# Designing a minibinder against a Cyanovirin-N domain-containing protein

The target was a Cyanovirin-N domain-containing protein from Eurotiales fungi, and the sequence used may be only one of its domains. The binding site was a surface of strands edged by loops and a little helix.

Target: MSFHQSSEDIHIRQEDGSTMLLARVRNNAGQLIQRKIRLDDHIGNTDGWFIWGGNNFTRTARNIALEHTQYGPKLCADLEMRDGGSRGRQGVMLSDKIGNEDGHLRFLGP

Starting 74-residue minibinder: DLSDEEYFKLLAEKFKDDEIARRLIARFYAYAKKRKSDDFIDLFLSFIQSSGGQFSESERKALDAMYDFLAALQ

The predicted pose of the binder on its target:
């Protein structure tokens, strides 16, 4: 089950130049526990693409927002390209690589 | 609305003379068999995003061209 199907109040917040993902995450006992994970530890911007396994995407991103879709939360931003240009609004589905392990948000690897 | 297979046919025809793009399209096709998405460009983005940035400079140029082509179809 993707983390968004077992979580409530999924949102993002800026902290110290990084983007945090926050949610009330259901553990195996059925309890909802407030959790957060630093997305900048696991997501980068390489030449205007979101890249799993990179880092620090926030430094070169603008208009960072979370869009709730039928397939889960989509992290959206305008990402600066290597040459200073833009690819338009970019998005990455957080449930692709963020999981719920017994009530803990986890990066599942690139 | 085009199906994923119809989008792949358009990609293959557009880039038929670009050996690097053809190889990337084959890799993307294999990736796409394992995944559902709301639209084809999001599927393409997820392929790029999940590759960990493991593309050569010539592959990156081909990906740029493929993205521009797909974006223009939207």
């Amino acid at each position: 089950m993707s983390f968004h199907q077992s979580s409530e109040d999924i949102h993002i917040r800026q902290e110290d130049g990084s983007t945090m993902l926050l949610a009330r995450v259901r553990n195996n006992a059925g309890q909802l526990i407030q959790r957060k994970i630093r997305l900048d530890d696991h997501i980068g911007n390489t030449d205007g693409w979101f890249i799993w396994g990179g880092n620090n995407f926030t430094r070169t991103a603008r208009n960072i927002a979370l869009e709730h879709t039928q397939y889960g939360p989509k992290l959206c931003a305008d990402l600066e390209m290597r040459d200073g240009g833009s690819r338009g609004r970019q998005g990455v589905m957080l449930s692709d690589k963020i999981g719920n392990e017994d009530g803990h948000l986890r990066f599942l690897g690139p | 609305d085009l199906s994923d297979e119809e989008y792949f046919k358009l990609l293959a025809e557009k880039f038929k003379d670009d050996e690097i793009a053809r190889r990337l399209i084959a890799r993307f096709y294999a990736y796409a068999k394992k995944r559902k998405s709301d639209d084809f460009i999001d599927l393409f983005l997820s392929f790029i995003q999940s590759s960990g940035g493991q593309f050569s400079e010539s592959e990156r140029k081909a990906l740029d061209a493929m993205y521009d082509f797909l974006a223009a179809l939207q």

The site offered aromatic and greasy residues (Trp49, Phe50, Ile51, Trp52, Tyr71, Val92, Met93) alongside polar and charged ones (Lys74, Arg82, Arg87, Gln90, Asp96). The binder faced it with helices 3 and 4 and nearby loops. Every structure and outcome here was computed, and none was checked by experiment. All swaps were in the binder, and each variant was made from the running best and compared with it.

Variant 1. Q49Y with S50M came out far behind in the prediction. In helix 3, the binder's Gln49 had packed against target Phe50 and Val92 and hydrogen-bonded to the backbone of Gly91, while its own backbone paired with that of target Trp52. Binder Ser50 had only grazed the target. The variant could not be docked reliably, perhaps because larger side chains crowded this close approach.

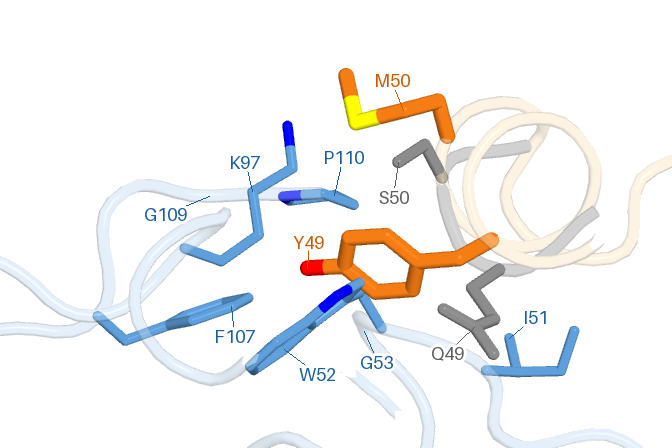
Q49Y and S50M laid onto the earlier pose near target Ile51, Trp52 and Lys97, with old side chains gray, new ones orange and target residues blue. Only one of the repeated predictions is pictured each time, with dashes for its possible hydrogen bonds; the text counts only contacts that most of the models share.

Variant 2. I48V was predicted to weaken binding greatly. The binder's Ile48, in helix 3, had rested on target Trp49, whereas valine merely brushed target Ile51. The backbone hydrogen bond from binder Gln49 to target Trp52 also disappeared. Valine is just one carbon smaller, so that extra reach probably helped seat the helix.

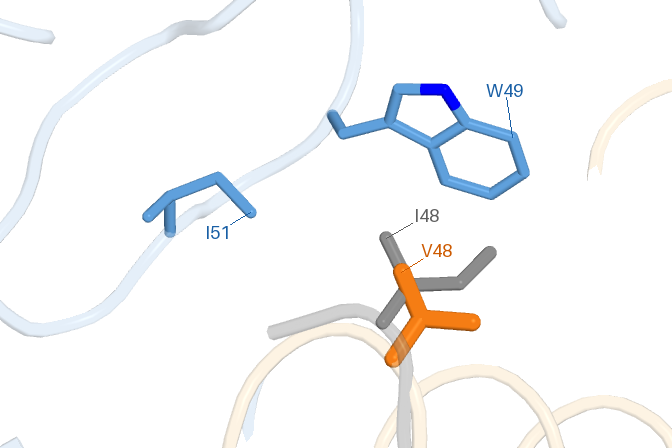
I48V beside target Trp49 and Ile51.

Variant 3. G52L, D64W and Y67H together underperformed badly in silico, leaving no dependable pose. In helix 4, binder Asp64 had formed a salt bridge with target Arg87, and binder Tyr67 had packed on target Trp49 and hydrogen-bonded to Gln90 and the Arg87 backbone. The binder's loop residue Gly52 had made only slight contact. Lost charge pairing, a shorter ring or added bulk could each have been responsible.

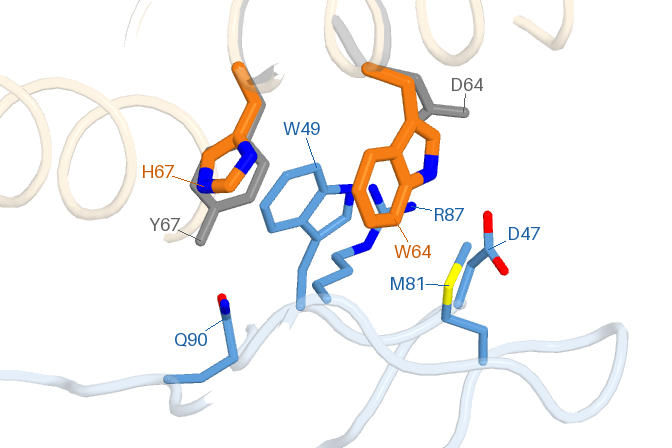
D64W and Y67H laid onto the earlier pose near target Trp49, Arg87 and Gln90.

Variant 4. K36S with A71K came out ahead in the prediction and became the running best. Neither binder position had held a steady contact. Now Ser36, in a loop, grazed target Tyr71, and Lys71, in helix 4, grazed target Arg87. Binder Asp64 also no longer sat near the like-charged target Asp47. That relief may have helped, but these small changes did not clearly explain the gain.

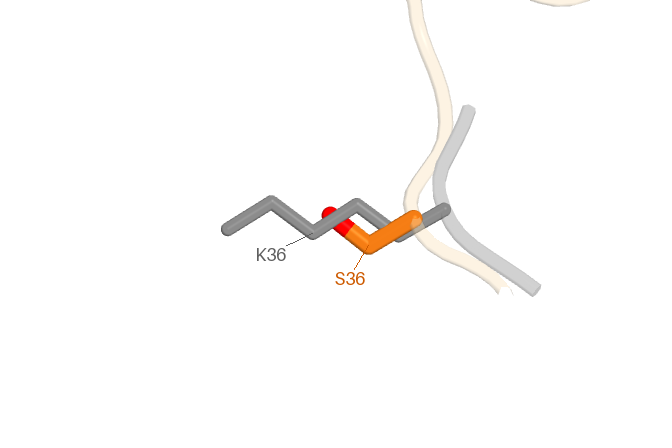
K36S, with no target residue near enough to draw.

Variant 5. D38Y alone was predicted to strengthen binding greatly and was carried forward. The binder's loop residue Asp38 had hydrogen-bonded to target Gln70 and touched Tyr71. Tyrosine gave up that bond but packed against target Tyr71, Met93 and Asp96, and hydrogen-bonded to Asp96. Its ring probably suited the greasy patch, while its hydroxyl could satisfy the acid at the edge.

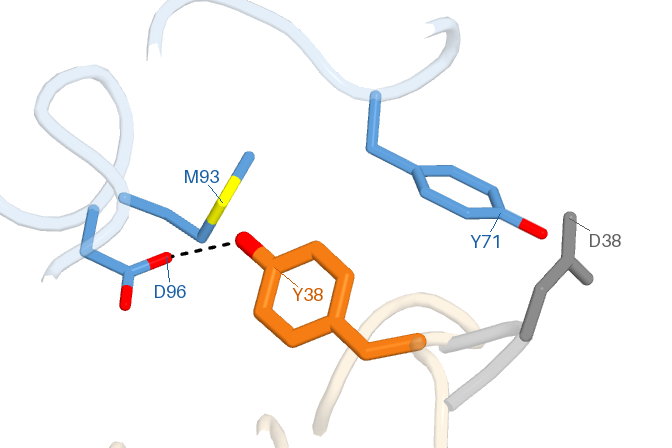
D38Y, with the old binder laid onto the new pose, among target Tyr71, Met93 and Asp96.

Variant 6. The combination of L45F, I48S and R60A was predicted to be severely damaging. Binder Leu45 and Ile48 had both packed on target Trp49 from helix 3, and binder Arg60, in helix 4, had sat near the like-charged target Arg82. No credible complex emerged. Shrinking Ile48 was a likely contributor, given variant 2, and any relief of repulsion did not compensate.

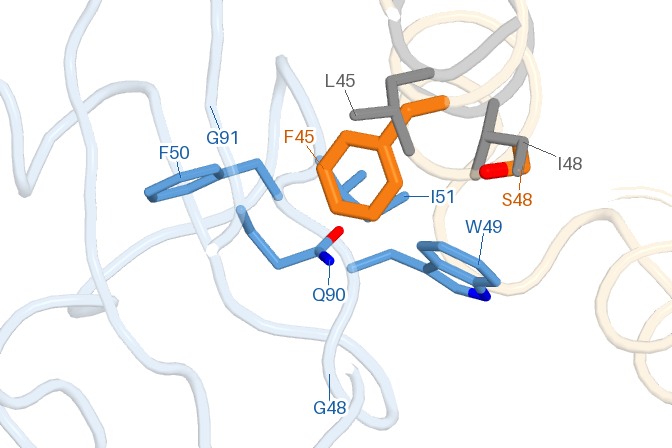
L45F and I48S laid onto the earlier pose near target Trp49, Ile51 and Gln90.

Variant 7. Y67E on its own fell far behind in the prediction, with no trustworthy pose. Binder Tyr67 had packed on target Trp49 and hydrogen-bonded to Gln90. Glutamate might seem a good partner for the nearby target Arg87, but it has no ring to lay against tryptophan, which probably mattered more.

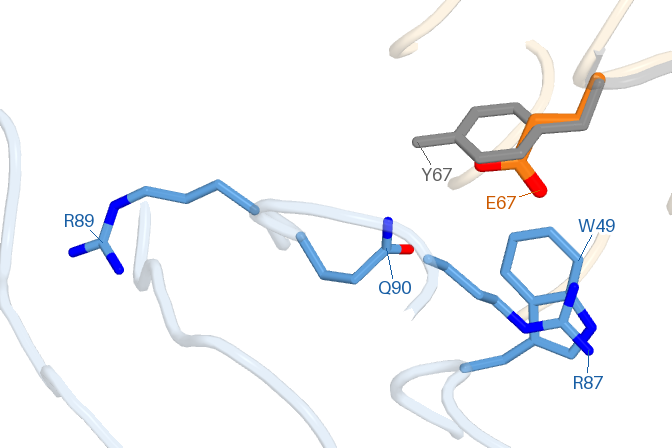
Y67E laid onto the earlier pose near target Trp49, Arg87 and Gln90.

Variant 8. K71G was predicted to be tolerated, leaving the running best unchanged. The binder lost Lys71's faint contact with target Arg87, while its Tyr67 regained a hydrogen bond to the Arg87 backbone. The lysine thus seemed dispensable, hinting that it had not driven the gain in variant 4.

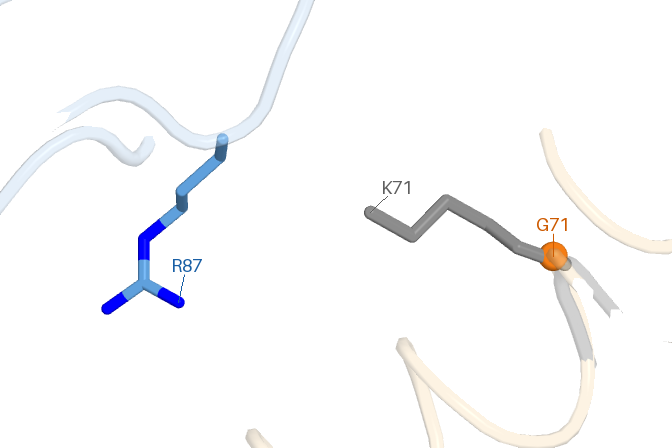
K71G beside target Arg87.

Variant 9. S37V, Q49V and G53D were together predicted to weaken binding sharply. The binder's loop residues Ser37 and Gly53 had lightly touched target Tyr71 and Ile51, respectively, while Gln49 had lain against the target's strands. With no reliable pose, the cause stayed open. A branched side chain beside the backbone pairing, or a charge beside a greasy residue, could have interfered.

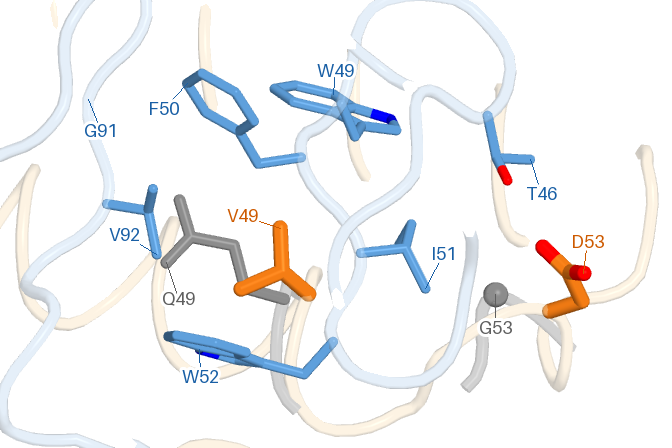
Q49V and G53D laid onto the earlier pose near target Phe50, Ile51, Trp52 and Val92.

Variant 10. With Y38L, D42L and G53K, the design underperformed heavily in silico and found no settled pose. The swaps removed the binder's Tyr38 ring and hydroxyl, ruled out the salt bridge from its helix 3 Asp42 to target Lys74, and put a charge near target Ile51. Losing Tyr38 was probably costly, though the effects could not be separated.

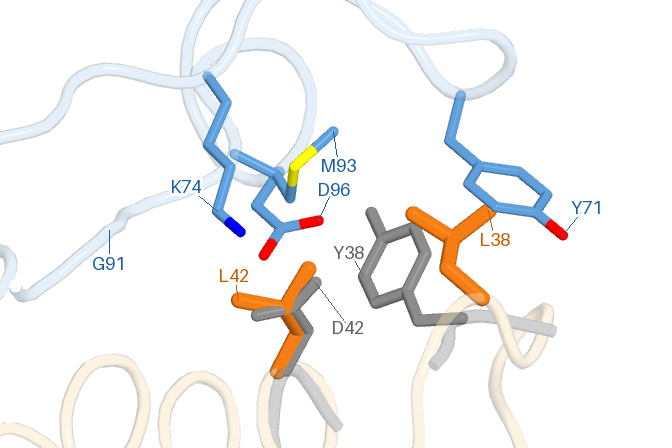
Y38L and D42L laid onto the earlier pose near target Tyr71, Lys74, Met93 and Asp96.

Variant 11. Q49L, G52H and G53N came out far behind in the prediction. Leucine could not make binder Gln49's side-chain hydrogen bond to target Gly91, and both binder glycines near target Ile51 gained side chains. No convincing pose remained. Crowding or a distorted loop was plausible, since glycine allows backbone angles that most residues resist.

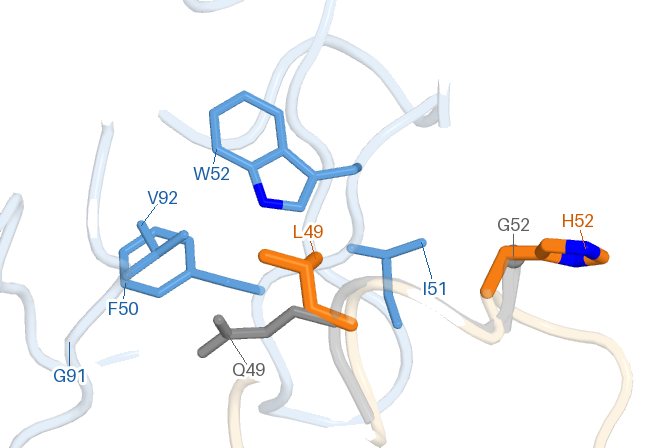
Q49L and G52H laid onto the earlier pose near target Phe50, Ile51 and Trp52.

Variant 12. L45Q, G53F and R60K made little difference in silico and were not kept. Binder position 45 traded packing on target Trp49 for a hydrogen bond to Gln90. Binder Phe53 covered target Thr46, Trp49 and Ile51, which glycine had left largely untouched. Binder Lys60 still faced target Arg82, and binder Lys71 gained a hydrogen bond to the target's Arg87 backbone. Gains and losses may have cancelled.

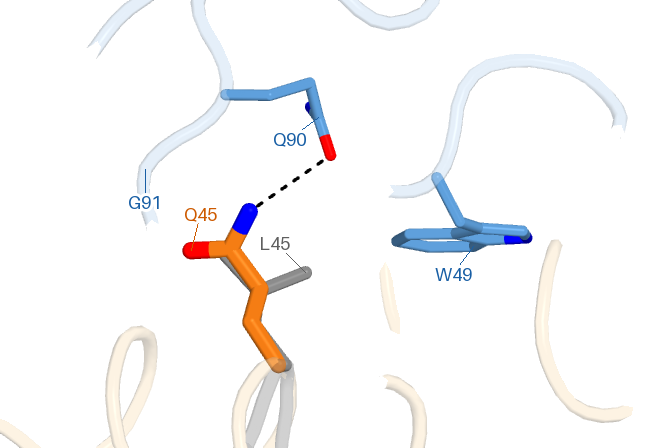
L45Q beside target Trp49, Gln90 and Gly91.

Variant 13. L45Q, Q49A and G53Y were predicted to be advantageous, and this variant became the running best. Binder Gln45 packed on target Gln90 and hydrogen-bonded to it and to the Gly91 backbone, a partner previously served by binder Gln49. Binder Ala49 gave up the side-chain contacts but kept the backbone pairing with target Trp52. Binder Tyr53 covered target Thr46, Trp49 and Ile51, and binder Tyr67 and Lys71 both engaged the target's Arg87 backbone. Alanine may have made room for Gln45, but no swap was isolated.

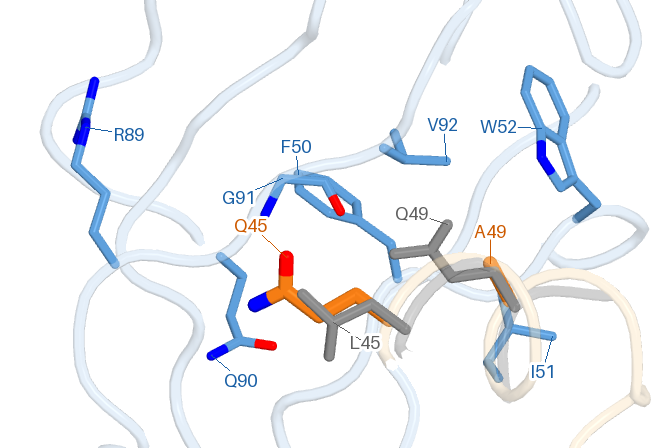
Q49A and L45Q near target Trp52, Gln90, Gly91 and Val92.

Variant 14. Q45E with R60P was predicted to be highly damaging. Binder Glu45 kept the bond to the target's Gly91 backbone but lost Gln90, and binder Tyr67 lost its hold on target Arg87. Binder Pro60 ended the repulsion with target Arg82, yet proline may have distorted helix 4. Replacing a neutral amide with a charge at position 45 was an equally plausible cost.

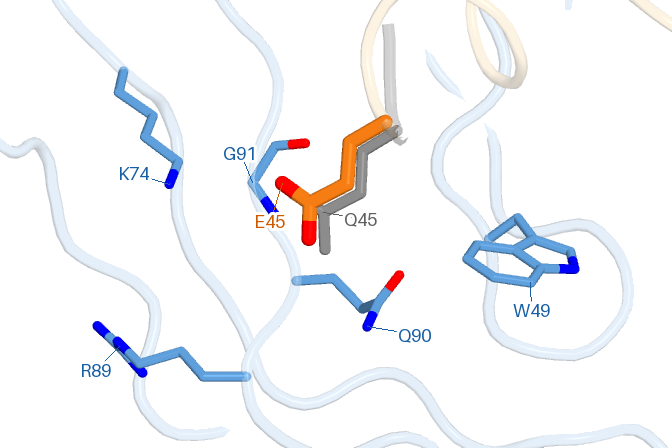
Q45E near target Lys74, Gln90 and Gly91.

Variant 15. A49V with Y53W underperformed by a wide margin in silico. Binder Val49 kept its backbone pairing and added packing on target Phe50, Ile51, Trp52 and Val92, and binder Arg35 regained a salt bridge to target Asp96. However, binder Trp53 missed target Trp49, while binder Gln45 and Tyr67 lost their bonds to the target backbone. The added bulk may have pushed neighbouring contacts out of alignment.

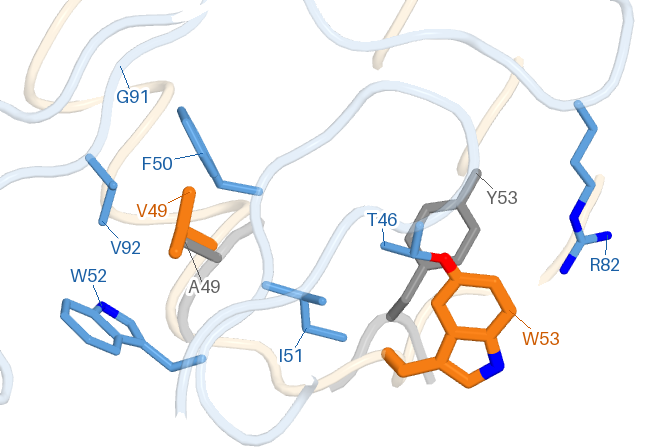
Y53W and A49V near target Thr46, Phe50, Ile51, Trp52 and Val92.

Variant 16. Y53A with R60N came out behind in the prediction. Binder Asn60 replaced a repulsion with hydrogen bonds to target Asp47 and Trp49 and packing on Arg87. But binder Ala53 only skimmed target Ile51, and binder Gln45 shifted from target Gln90 toward Lys74. Losing the ring probably outweighed whatever asparagine offered.

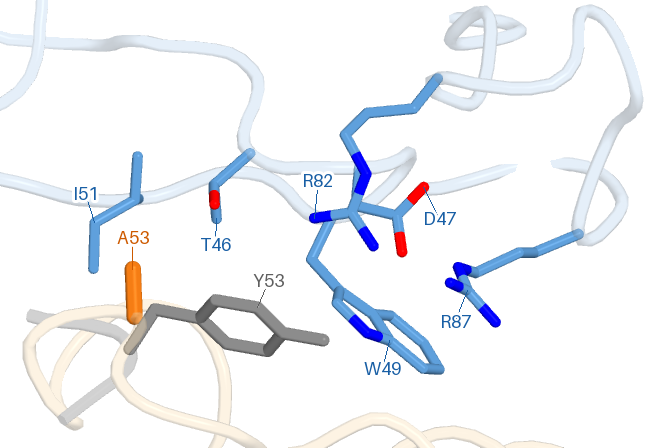
Y53A near target Thr46, Trp49 and Ile51.

Variant 17. S37W with I48F was predicted to weaken binding. Binder Trp37 made a backbone hydrogen bond to target Tyr71 in place of serine's packing. Binder Phe48 packed on target Thr46 and Trp49, but binder Tyr53 lost those same partners, suggesting that the two rings competed for one surface. Binder Gln45 also lost its hydrogen bond to target Gln90.

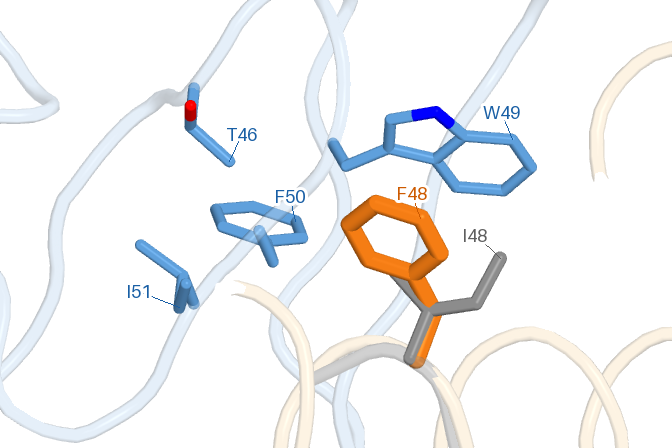
I48F beside target Thr46, Trp49 and Ile51.

The overall best was variant 13, carrying K36S, D38Y, L45Q, Q49A, G53Y and A71K. It came out far ahead of the start in the prediction, with a confidently modelled interface.

Final binder: DLSDEEYFKLLAEKFKDDEIARRLIARFYAYAKKRSSYDFIDLFQSFIASSGYQFSESERKALDAMYDFLKALQ

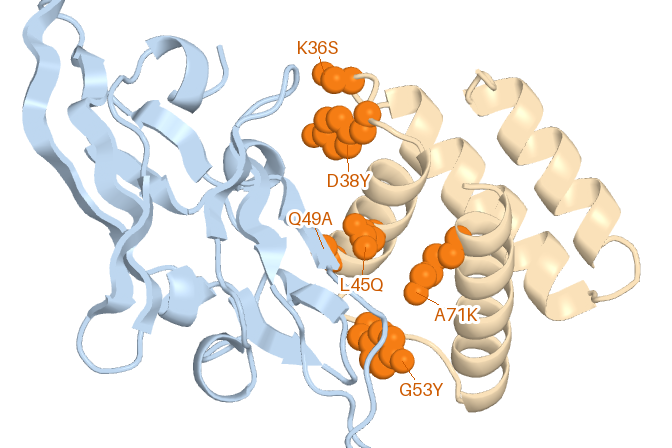
The whole final complex, with the target pale blue, the binder pale orange and side chains that differ from the start as orange spheres.

The predictions favored surrounding target Trp49 with binder Ile48, Tyr67 and an aromatic residue at position 53, with tyrosine there in the best design. They also favored binder Tyr38 against target Tyr71, Met93 and Asp96. The evidence was clearest for positions 38, 48 and 67, each of which was changed alone. Along the target's strands, they favored a neutral glutamine at binder position 45 for target Gln90 and Gly91, combined with a small alanine at position 49 whose backbone paired with target Trp52. The best design also kept binder Asp42 and Asp64 opposite target Lys74 and Arg87, and had binder Ser46 hydrogen-bonded to target Asp96, though none was tested singly.

The predictions disfavored shortening binder Ile48 or replacing the Tyr67 ring with an acid. With less certainty, because these came in combinations, they disfavored valine, leucine or tyrosine at position 49, side chains on Gly52, a charge at position 45 or 53, a competing ring at position 48 and proline in helix 4. Extra contacts were not favored when they came at the expense of existing ones.